# Interface mutations in a nanobody against a Rhodococcus cupin domain-containing protein

The target is a cupin domain-containing protein from an unclassified Rhodococcus.

Target sequence: MKIVRSSIKTVKGPQEWFTGDVYMDAVAAAPPPSRVSANMVHFMPGARTHWHRHSLGQTVFVTEGVGLCQRRGGPVEVIRPGDRVLFEADEEHWHGASPDRLMVHLAINEGDDNHDAVQWLTPVSDDEYAAAGSAE

Starting nanobody, numbered sequentially along the chain: QVQLQESGGGLVQPGGSLRLSCAASGTIIKHNDMGWYRQAPGKERELVASINIFGLTTYAESVEGRFTISRDNVKNTLYLQMNSLKPEDTAMYYCRDHTKRSWGQGTQVTVSS

The predicted pose of the binder on its target:
Amino acid sequence: MKIVRSSIKTVKGPQEWFTGDVYMDAVAAAPPPSRVSANMVHFMPGARTHWHRHSLGQTVFVTEGVGLCQRRGGPVEVIRPGDRVLFEADEEHWHGASPDRLMVHLAINEGDDNHDAVQWLTPVSDDEYAAAGSAE
Amino acid sequence: QVQLQESGGGLVQPGGSLRLSCAASGTIIKHNDMGWYRQAPGKERELVASINIFGLTTYAESVEGRFTISRDNVKNTLYLQMNSLKPEDTAMYYCRDHTKRSWGQGTQVTVSS
């Protein structure tokens, strides 16, 4: 049994993978042979991931605020505390905060046989995001 | 394009130490999940140590307490400090950028009396 105390260092999400201000706290980094990782992700209003995909999918559990998510070719969905988003393997998607509210979620990721979990794609443009922000 | 260049391998006696280096270009290692792997002759490549963007590390059971992964974000270089080396640690050691899905060329470590 190992307890990791709450005095952990917050990491700012790099602009290489995020638009706007995003802050992350680690939750789990399982040692081999496990490939599970988890973090809490804090999106400031208007902040979001770039488009990305996970070779073994991703689970997002919303804990605070109002979020938005979208799969490539699908509609924008509003997500709220208690909602679970189950992104499929290799499904291109993004998620983030609404224009007026922050959003916090737990992200659970799984690495493949090479311990690779994510492939980052292009930014979500302001026009794409503004269209999403019009959804109720 | 991503380039990962390992160095620091060599021949060492049991109980000795080596420090491997992986110099990276075309990638910013502090933004990525990084790892050290090894492959002994006739064996599958195995993860030895990893470090994520939070600085959290994991180790294979066989090396825990003896090996330490670290990085220098200014030099953009990943390290593996290997202490108390055993003949079973003999392998080709590889650096990997998990986010860019890139491998280095490898550096040989041989532990022999």

All structures and effects on binding described here are computed, not measured.

## CDR3 near target D116 and CDR2 near target A26

The first variant changes I to V at position 28 and R to K at position 101 of the nanobody, and predicted affinity decreases. In CDR3, R101 forms a salt bridge with target D116. Lysine stays against D116 without that bridge and hydrogen bonds to target Q119. In CDR1, position 28 gives up a marginal contact with target E16, and binder H31 loses its hydrogen bond to the same residue. Either loop could be responsible, and the starting design remains the current lead.

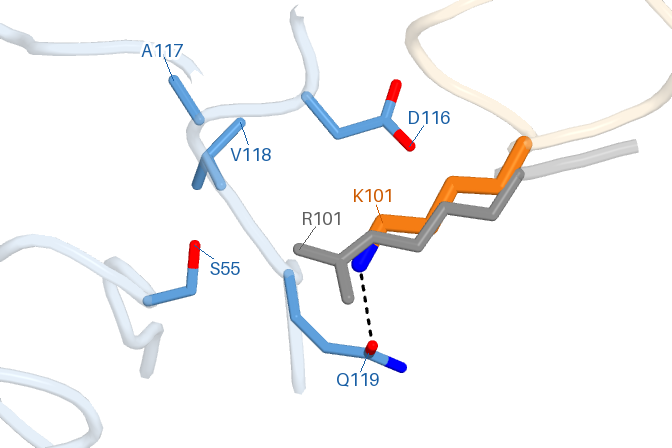
R to K at position 101 near target D116 and Q119, with the old side chain gray, the new one orange and target residues blue. Only one of the repeated predictions is pictured each time, with dashes for its possible hydrogen bonds; the text counts only contacts that most of the models share.

Combining N to G at position 32 with L to Y at position 56 leaves computed binding about the same. Position 32 only grazes target W17 either way, while the larger tyrosine makes fuller contact with target A26. Binder H31 and I53 also gain contacts, but R101 loses its salt bridge to target D116. These effects may cancel, and neither mutation is kept.

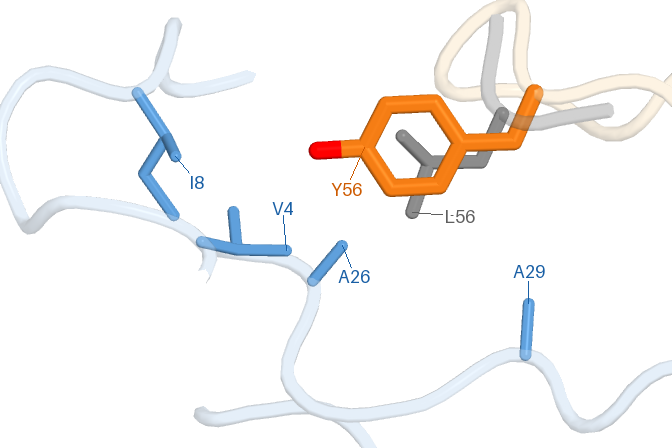
L to Y at position 56, with target A26 and A29.

A variant with F to Y at position 54, T to Q at position 58 and R to A at position 101 scores far below the current lead. It cannot be placed reliably on the target. The mutations add a hydroxyl to a ring lying against target V11, M24 and A26, lengthen the side chain beside target P31, and remove the charge paired with target D116. Any of these could contribute.

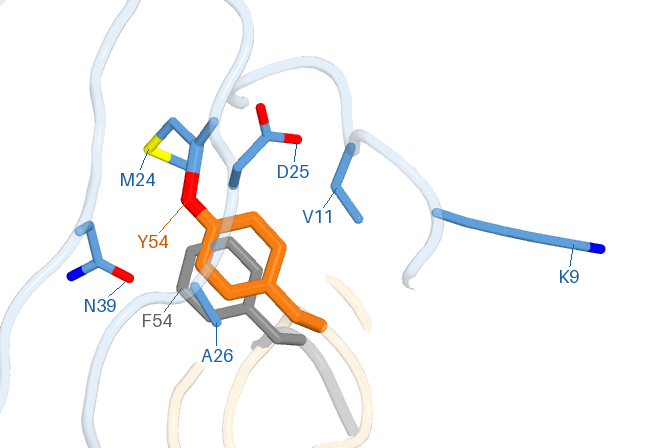
F to Y at position 54, with target V11, M24, A26 and N39.

Changing F to L at position 54 and R to H at position 101 is predicted to improve binding. Leucine retains the ring's contacts with target V11, M24, A26 and N39, losing only D25. Histidine gives up the salt bridge but rests against target D116 and Q119 and hydrogen bonds to the V118 backbone, while binder R96 gains contact with target N114. Fit may matter more than charge at position 101, although the mutations are not tested separately. Both enter the current lead.

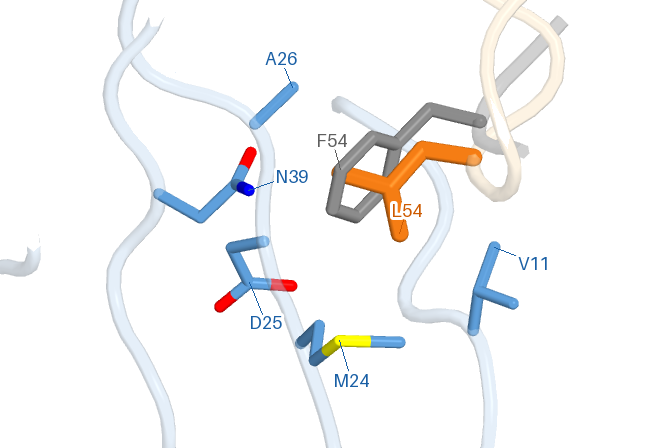
F to L at position 54, with target V11, M24, D25, A26 and N39.

## The CDRs around target P14, A29 and H115

Computed binding goes down sharply with I to H at position 28, N to W at position 52 and H to Q at position 98. In the current lead, I28 and N52 only brush the target, whereas H98 lies against target H115. The variant yields no dependable complex, so crowding by tryptophan near target A29 and loss of the ring at position 98 remain possible explanations only.

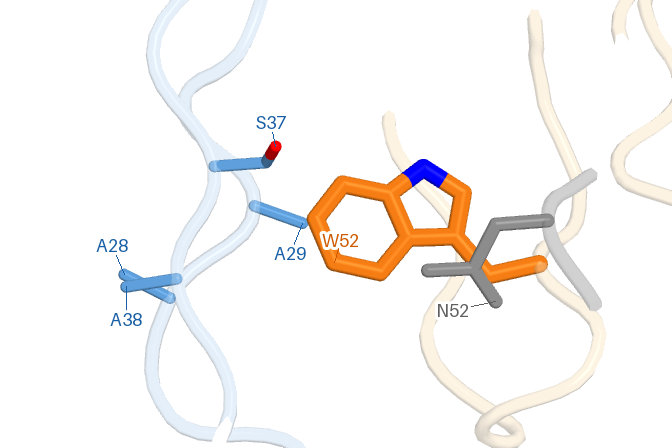
N to W at position 52, with target A28, A29, S37 and A38.

The combination of H to M at position 31, H to N at position 98 and H to S at position 101 is computed to be strongly unfavorable. Binder H31 normally touches target P14 and hydrogen bonds with E16 and, through a backbone interaction, W17. The other two histidines engage the target loop around H115 and V118. Removing these rings probably weakens both regions at once, though the new binding geometry is unresolved.

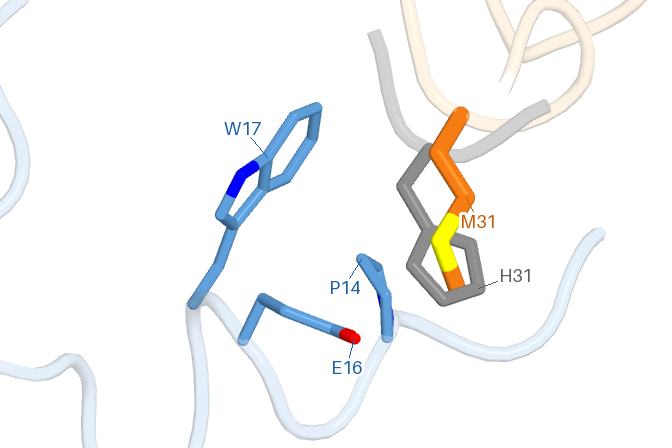
H to M at position 31, with target P14, E16 and W17.

With I to E at position 28 and I to L at position 53, predicted affinity decreases. Leucine contacts target P14 and M24 just as isoleucine does, but binder L56 loses contact with target A26. Glutamate makes no lasting contact. Its charge may be unwelcome near target E16, but that effect cannot be separated from the altered branching at position 53.

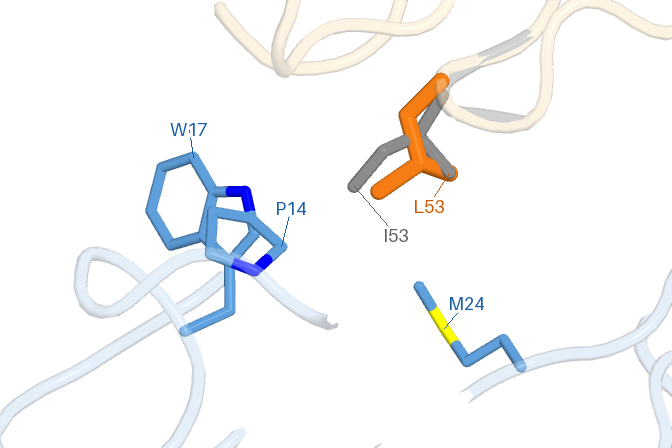
I to L at position 53, with target P14, W17 and M24.

Mutating T to G at position 58 and Y to K at position 59 is predicted to impair binding. Threonine sits against target A29 and P31, whereas glycine, with no side chain, only skims P32. Position 59 remains at the fringe of both target prolines. The lost threonine contacts are therefore the more evident explanation, though the lysine may contribute.

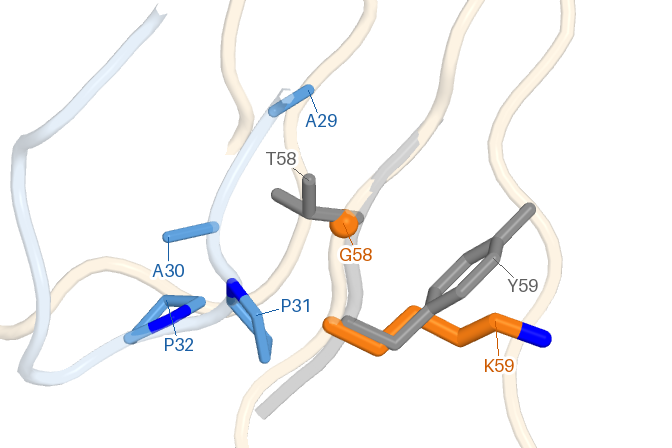
T to G at position 58 and Y to K at position 59, with target A29, P31 and P32.

## The surface around target W17 and M24

The next variant carries L to I at position 54, T to S at position 99 and H to R at position 101, and it scores far below the current lead. Isoleucine keeps leucine's partners, but serine, lacking threonine's methyl group, loses contact with target W17. Arginine restores the salt bridge to target D116 at the expense of the V118 and Q119 interactions. Binder I53 and R96 also disengage from target P14 and N114, respectively. A new hydrogen bond from binder N32 to target W17 apparently does not compensate.

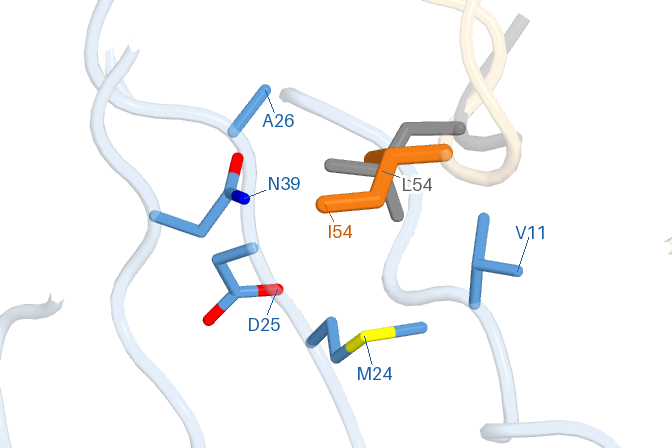
L to I at position 54, with target V11, M24, A26 and N39.

On its own, T to V at position 99 is computed to be unfavorable. Valine replaces a hydroxyl with a methyl group and still touches target W17, but neighboring binder K100 no longer does. Added hydrophobicity alone seems insufficient beside this tryptophan, and the arrangement of the loop may also count.

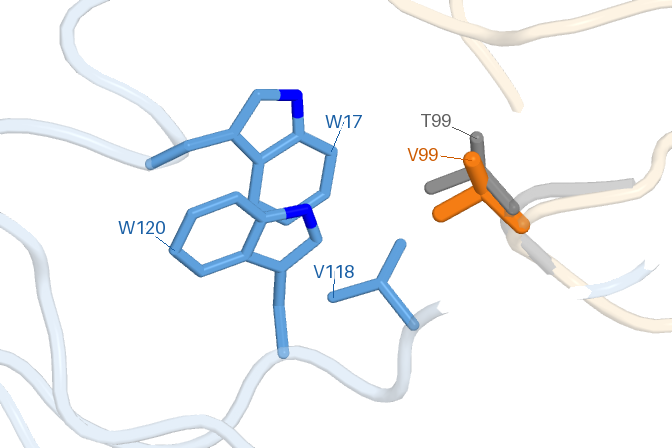
T to V at position 99, with target W17, V118 and W120.

## CDR2 along target M24 to A29

Predicted affinity decreases steeply for the single mutation L to K at position 56. In the current lead, leucine covers target A26 and A29, and with lysine no trustworthy arrangement of the complex emerges. Those alanine side chains offer nothing to pair with a charge, which could explain why lysine fares poorly while the earlier variant with uncharged tyrosine is tolerated.

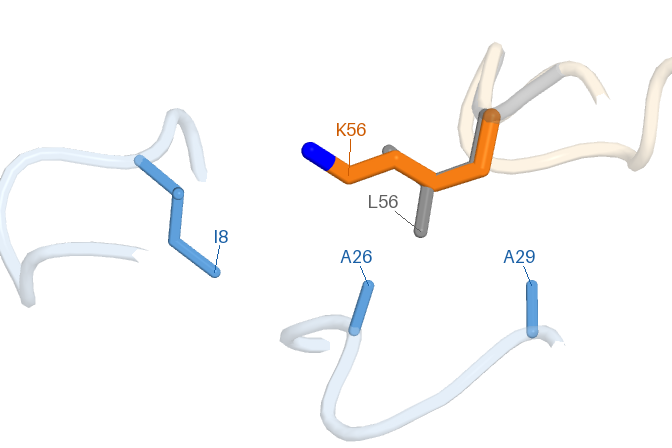
L to K at position 56, with target I8, A26 and A29.

Changing N to V at position 52 is predicted to impair binding severely. Both residues make only glancing contact with target A29, and binder T58 even gains a contact with target A30. The contacts do not explain this result. Asparagine might help shape CDR2, which would also fit the earlier tryptophan variant.

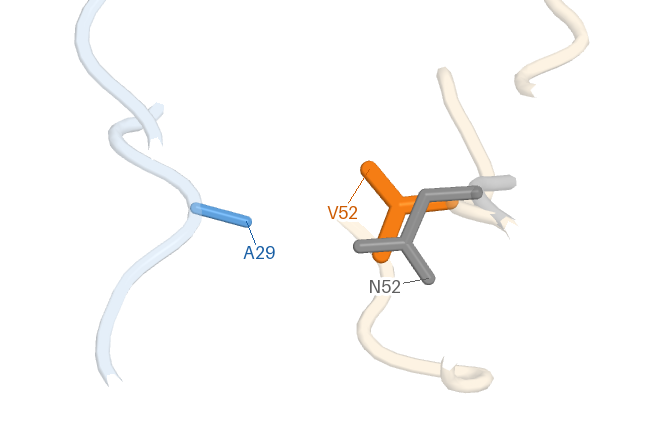
N to V at position 52, with target A29.

When I to L at position 53 is combined with T to D at position 99 and H to S at position 101, computed binding goes far down. The nanobody's placement becomes uncertain. Aspartate introduces a charge where threonine meets target W17, serine is probably too short to reproduce histidine's bond to the target V118 backbone, and leucine alters the shape facing target P14 and M24. Their individual costs are unknown.

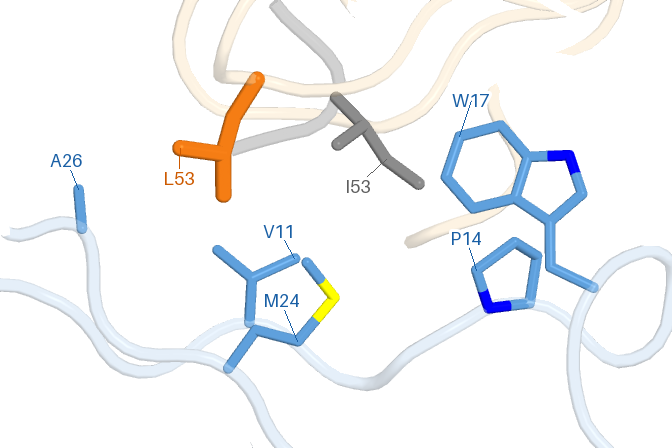
I to L at position 53, with target V11, P14, W17 and M24.

## The target loops bearing H115 and P31

The single mutation H to R at position 98 is computed to be favorable. Arginine preserves the contact with target H115 and adds a hydrogen bond to its backbone. Elsewhere, binder N32 gains a hydrogen bond to target W17, and binder L54 loses contact with target N39. A long, positively charged hydrogen bond donor plausibly suits this loop, which also carries the acidic D116. R98 joins the current lead.

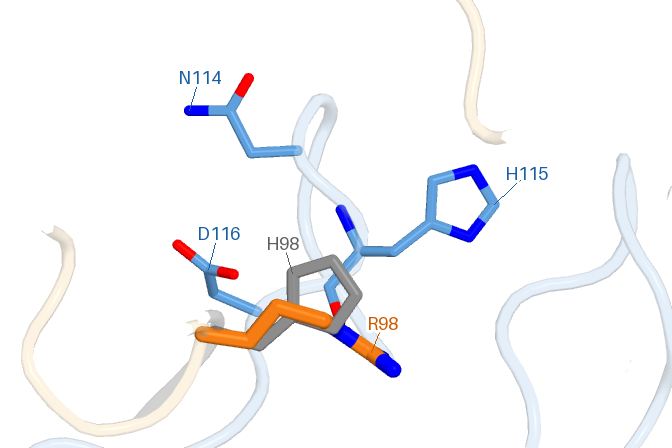
H to R at position 98, with target N114, H115 and D116.

A variant with only T to W at position 58 scores far below the current lead. Threonine fits against target A29 and P31, while tryptophan leaves the complex without a well-defined orientation. The indole is probably too bulky. Together with the glycine and glutamine variants, which carry other mutations too, this suggests a preference for a compact side chain that still reaches the surface.

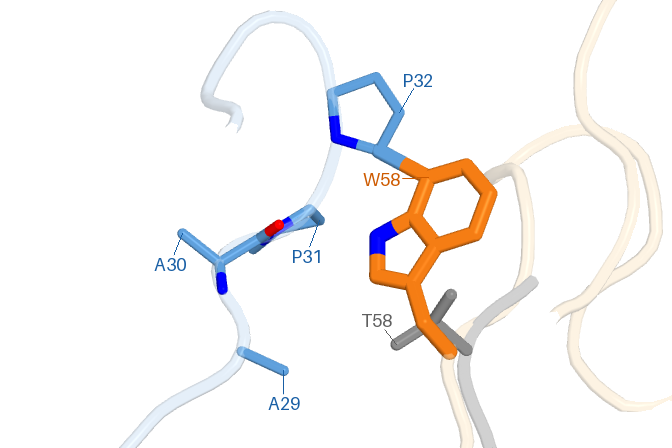
T to W at position 58, with target A29, A30, P31 and P32.

## The target surface from V11 to A26

Together, H to R at position 31 and H to V at position 101 are predicted to impair binding greatly. Arginine could in principle pair with target E16, but it replaces a ring that both bonds to E16 and lies against P14. Valine's side chain cannot hydrogen bond to the target V118 backbone. The modelled complex is too uncertain to show which change matters more.

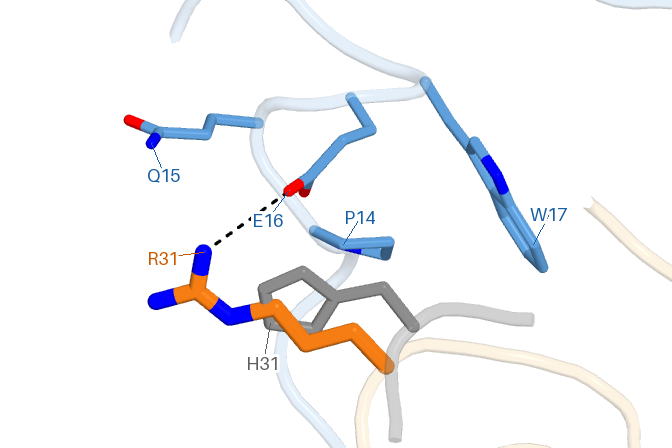
H to R at position 31, with target P14, E16 and W17.

With I to T at position 28, L to F at position 54 and T to I at position 99, predicted affinity increases. Phenylalanine keeps target V11, M24 and A26 and regains D25 and N39. Isoleucine maintains contact with target W17, binder I53 extends to target V11 and W17, and T28 has no persistent partner. Binder H31 and N32 lose their hydrogen bonds to the target, so broader nonpolar contact may outweigh the polar losses. No single mutation can be credited, and all three are kept.

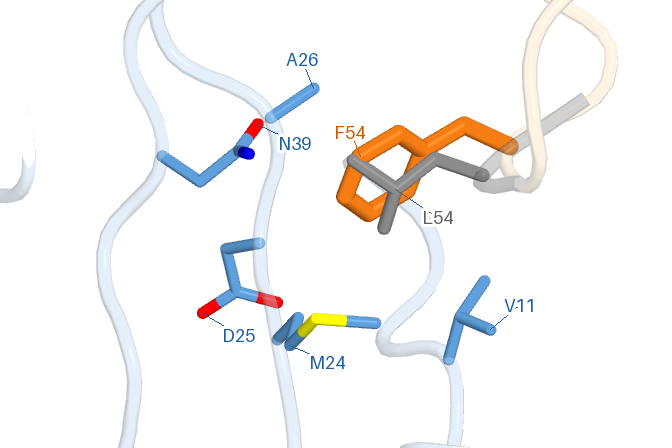
L to F at position 54, with target V11, M24, D25, A26 and N39.

## The interface as a whole

This last variant is the best overall, with predicted binding far above that of the starting nanobody and a confidently modelled interface. It differs from the start by T28, R98, I99 and H101, position 54 having returned to phenylalanine.

Final sequence: QVQLQESGGGLVQPGGSLRLSCAASGTTIKHNDMGWYRQAPGKERELVASINIFGLTTYAESVEGRFTISRDNVKNTLYLQMNSLKPEDTAMYYCRDRIKHSWGQGTQVTVSS

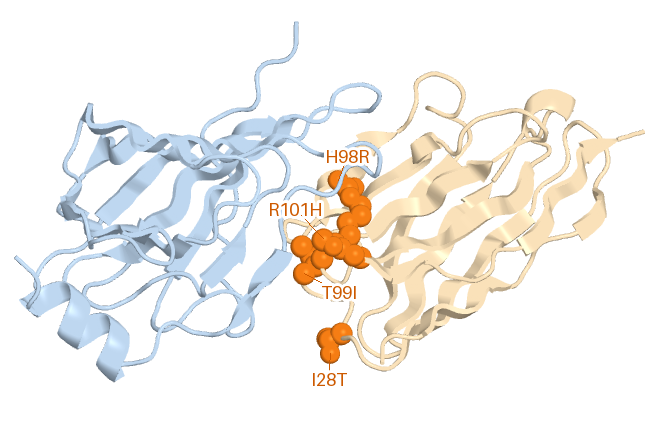
The final complex, with the target pale blue, the binder pale orange and side chains that differ from the start shown as orange spheres.

The predictions favor a binder that pairs nonpolar contact in CDR2 with polar recognition in CDR3. Binder I53 and F54 cover the largely hydrophobic patch formed by target V11, P14, W17, M24 and A26, with leucine also accommodated at position 54. Compact T58 meets target A29 and P31, and the ring of binder H31 meets target P14. Threonine or isoleucine at position 99 can serve against target W17, although the valine result suggests that shape and context matter.

At the target segment from N114 to Q119, the predictions favor hydrogen bonding side chains that reach the backbone. Binder Y37 bonds to target N114, R98 to H115, and H101 to V118. Binder R96 supplies the salt bridge to target D116, and framework L47 lies against target P32 and H115.

The clearest changes to avoid, each computed to be unfavorable alone, are valine at position 52 or 99, lysine at 56 and tryptophan at 58. Combined mutations also argue, less directly, against replacing H31 or I53, and against small side chains at position 101.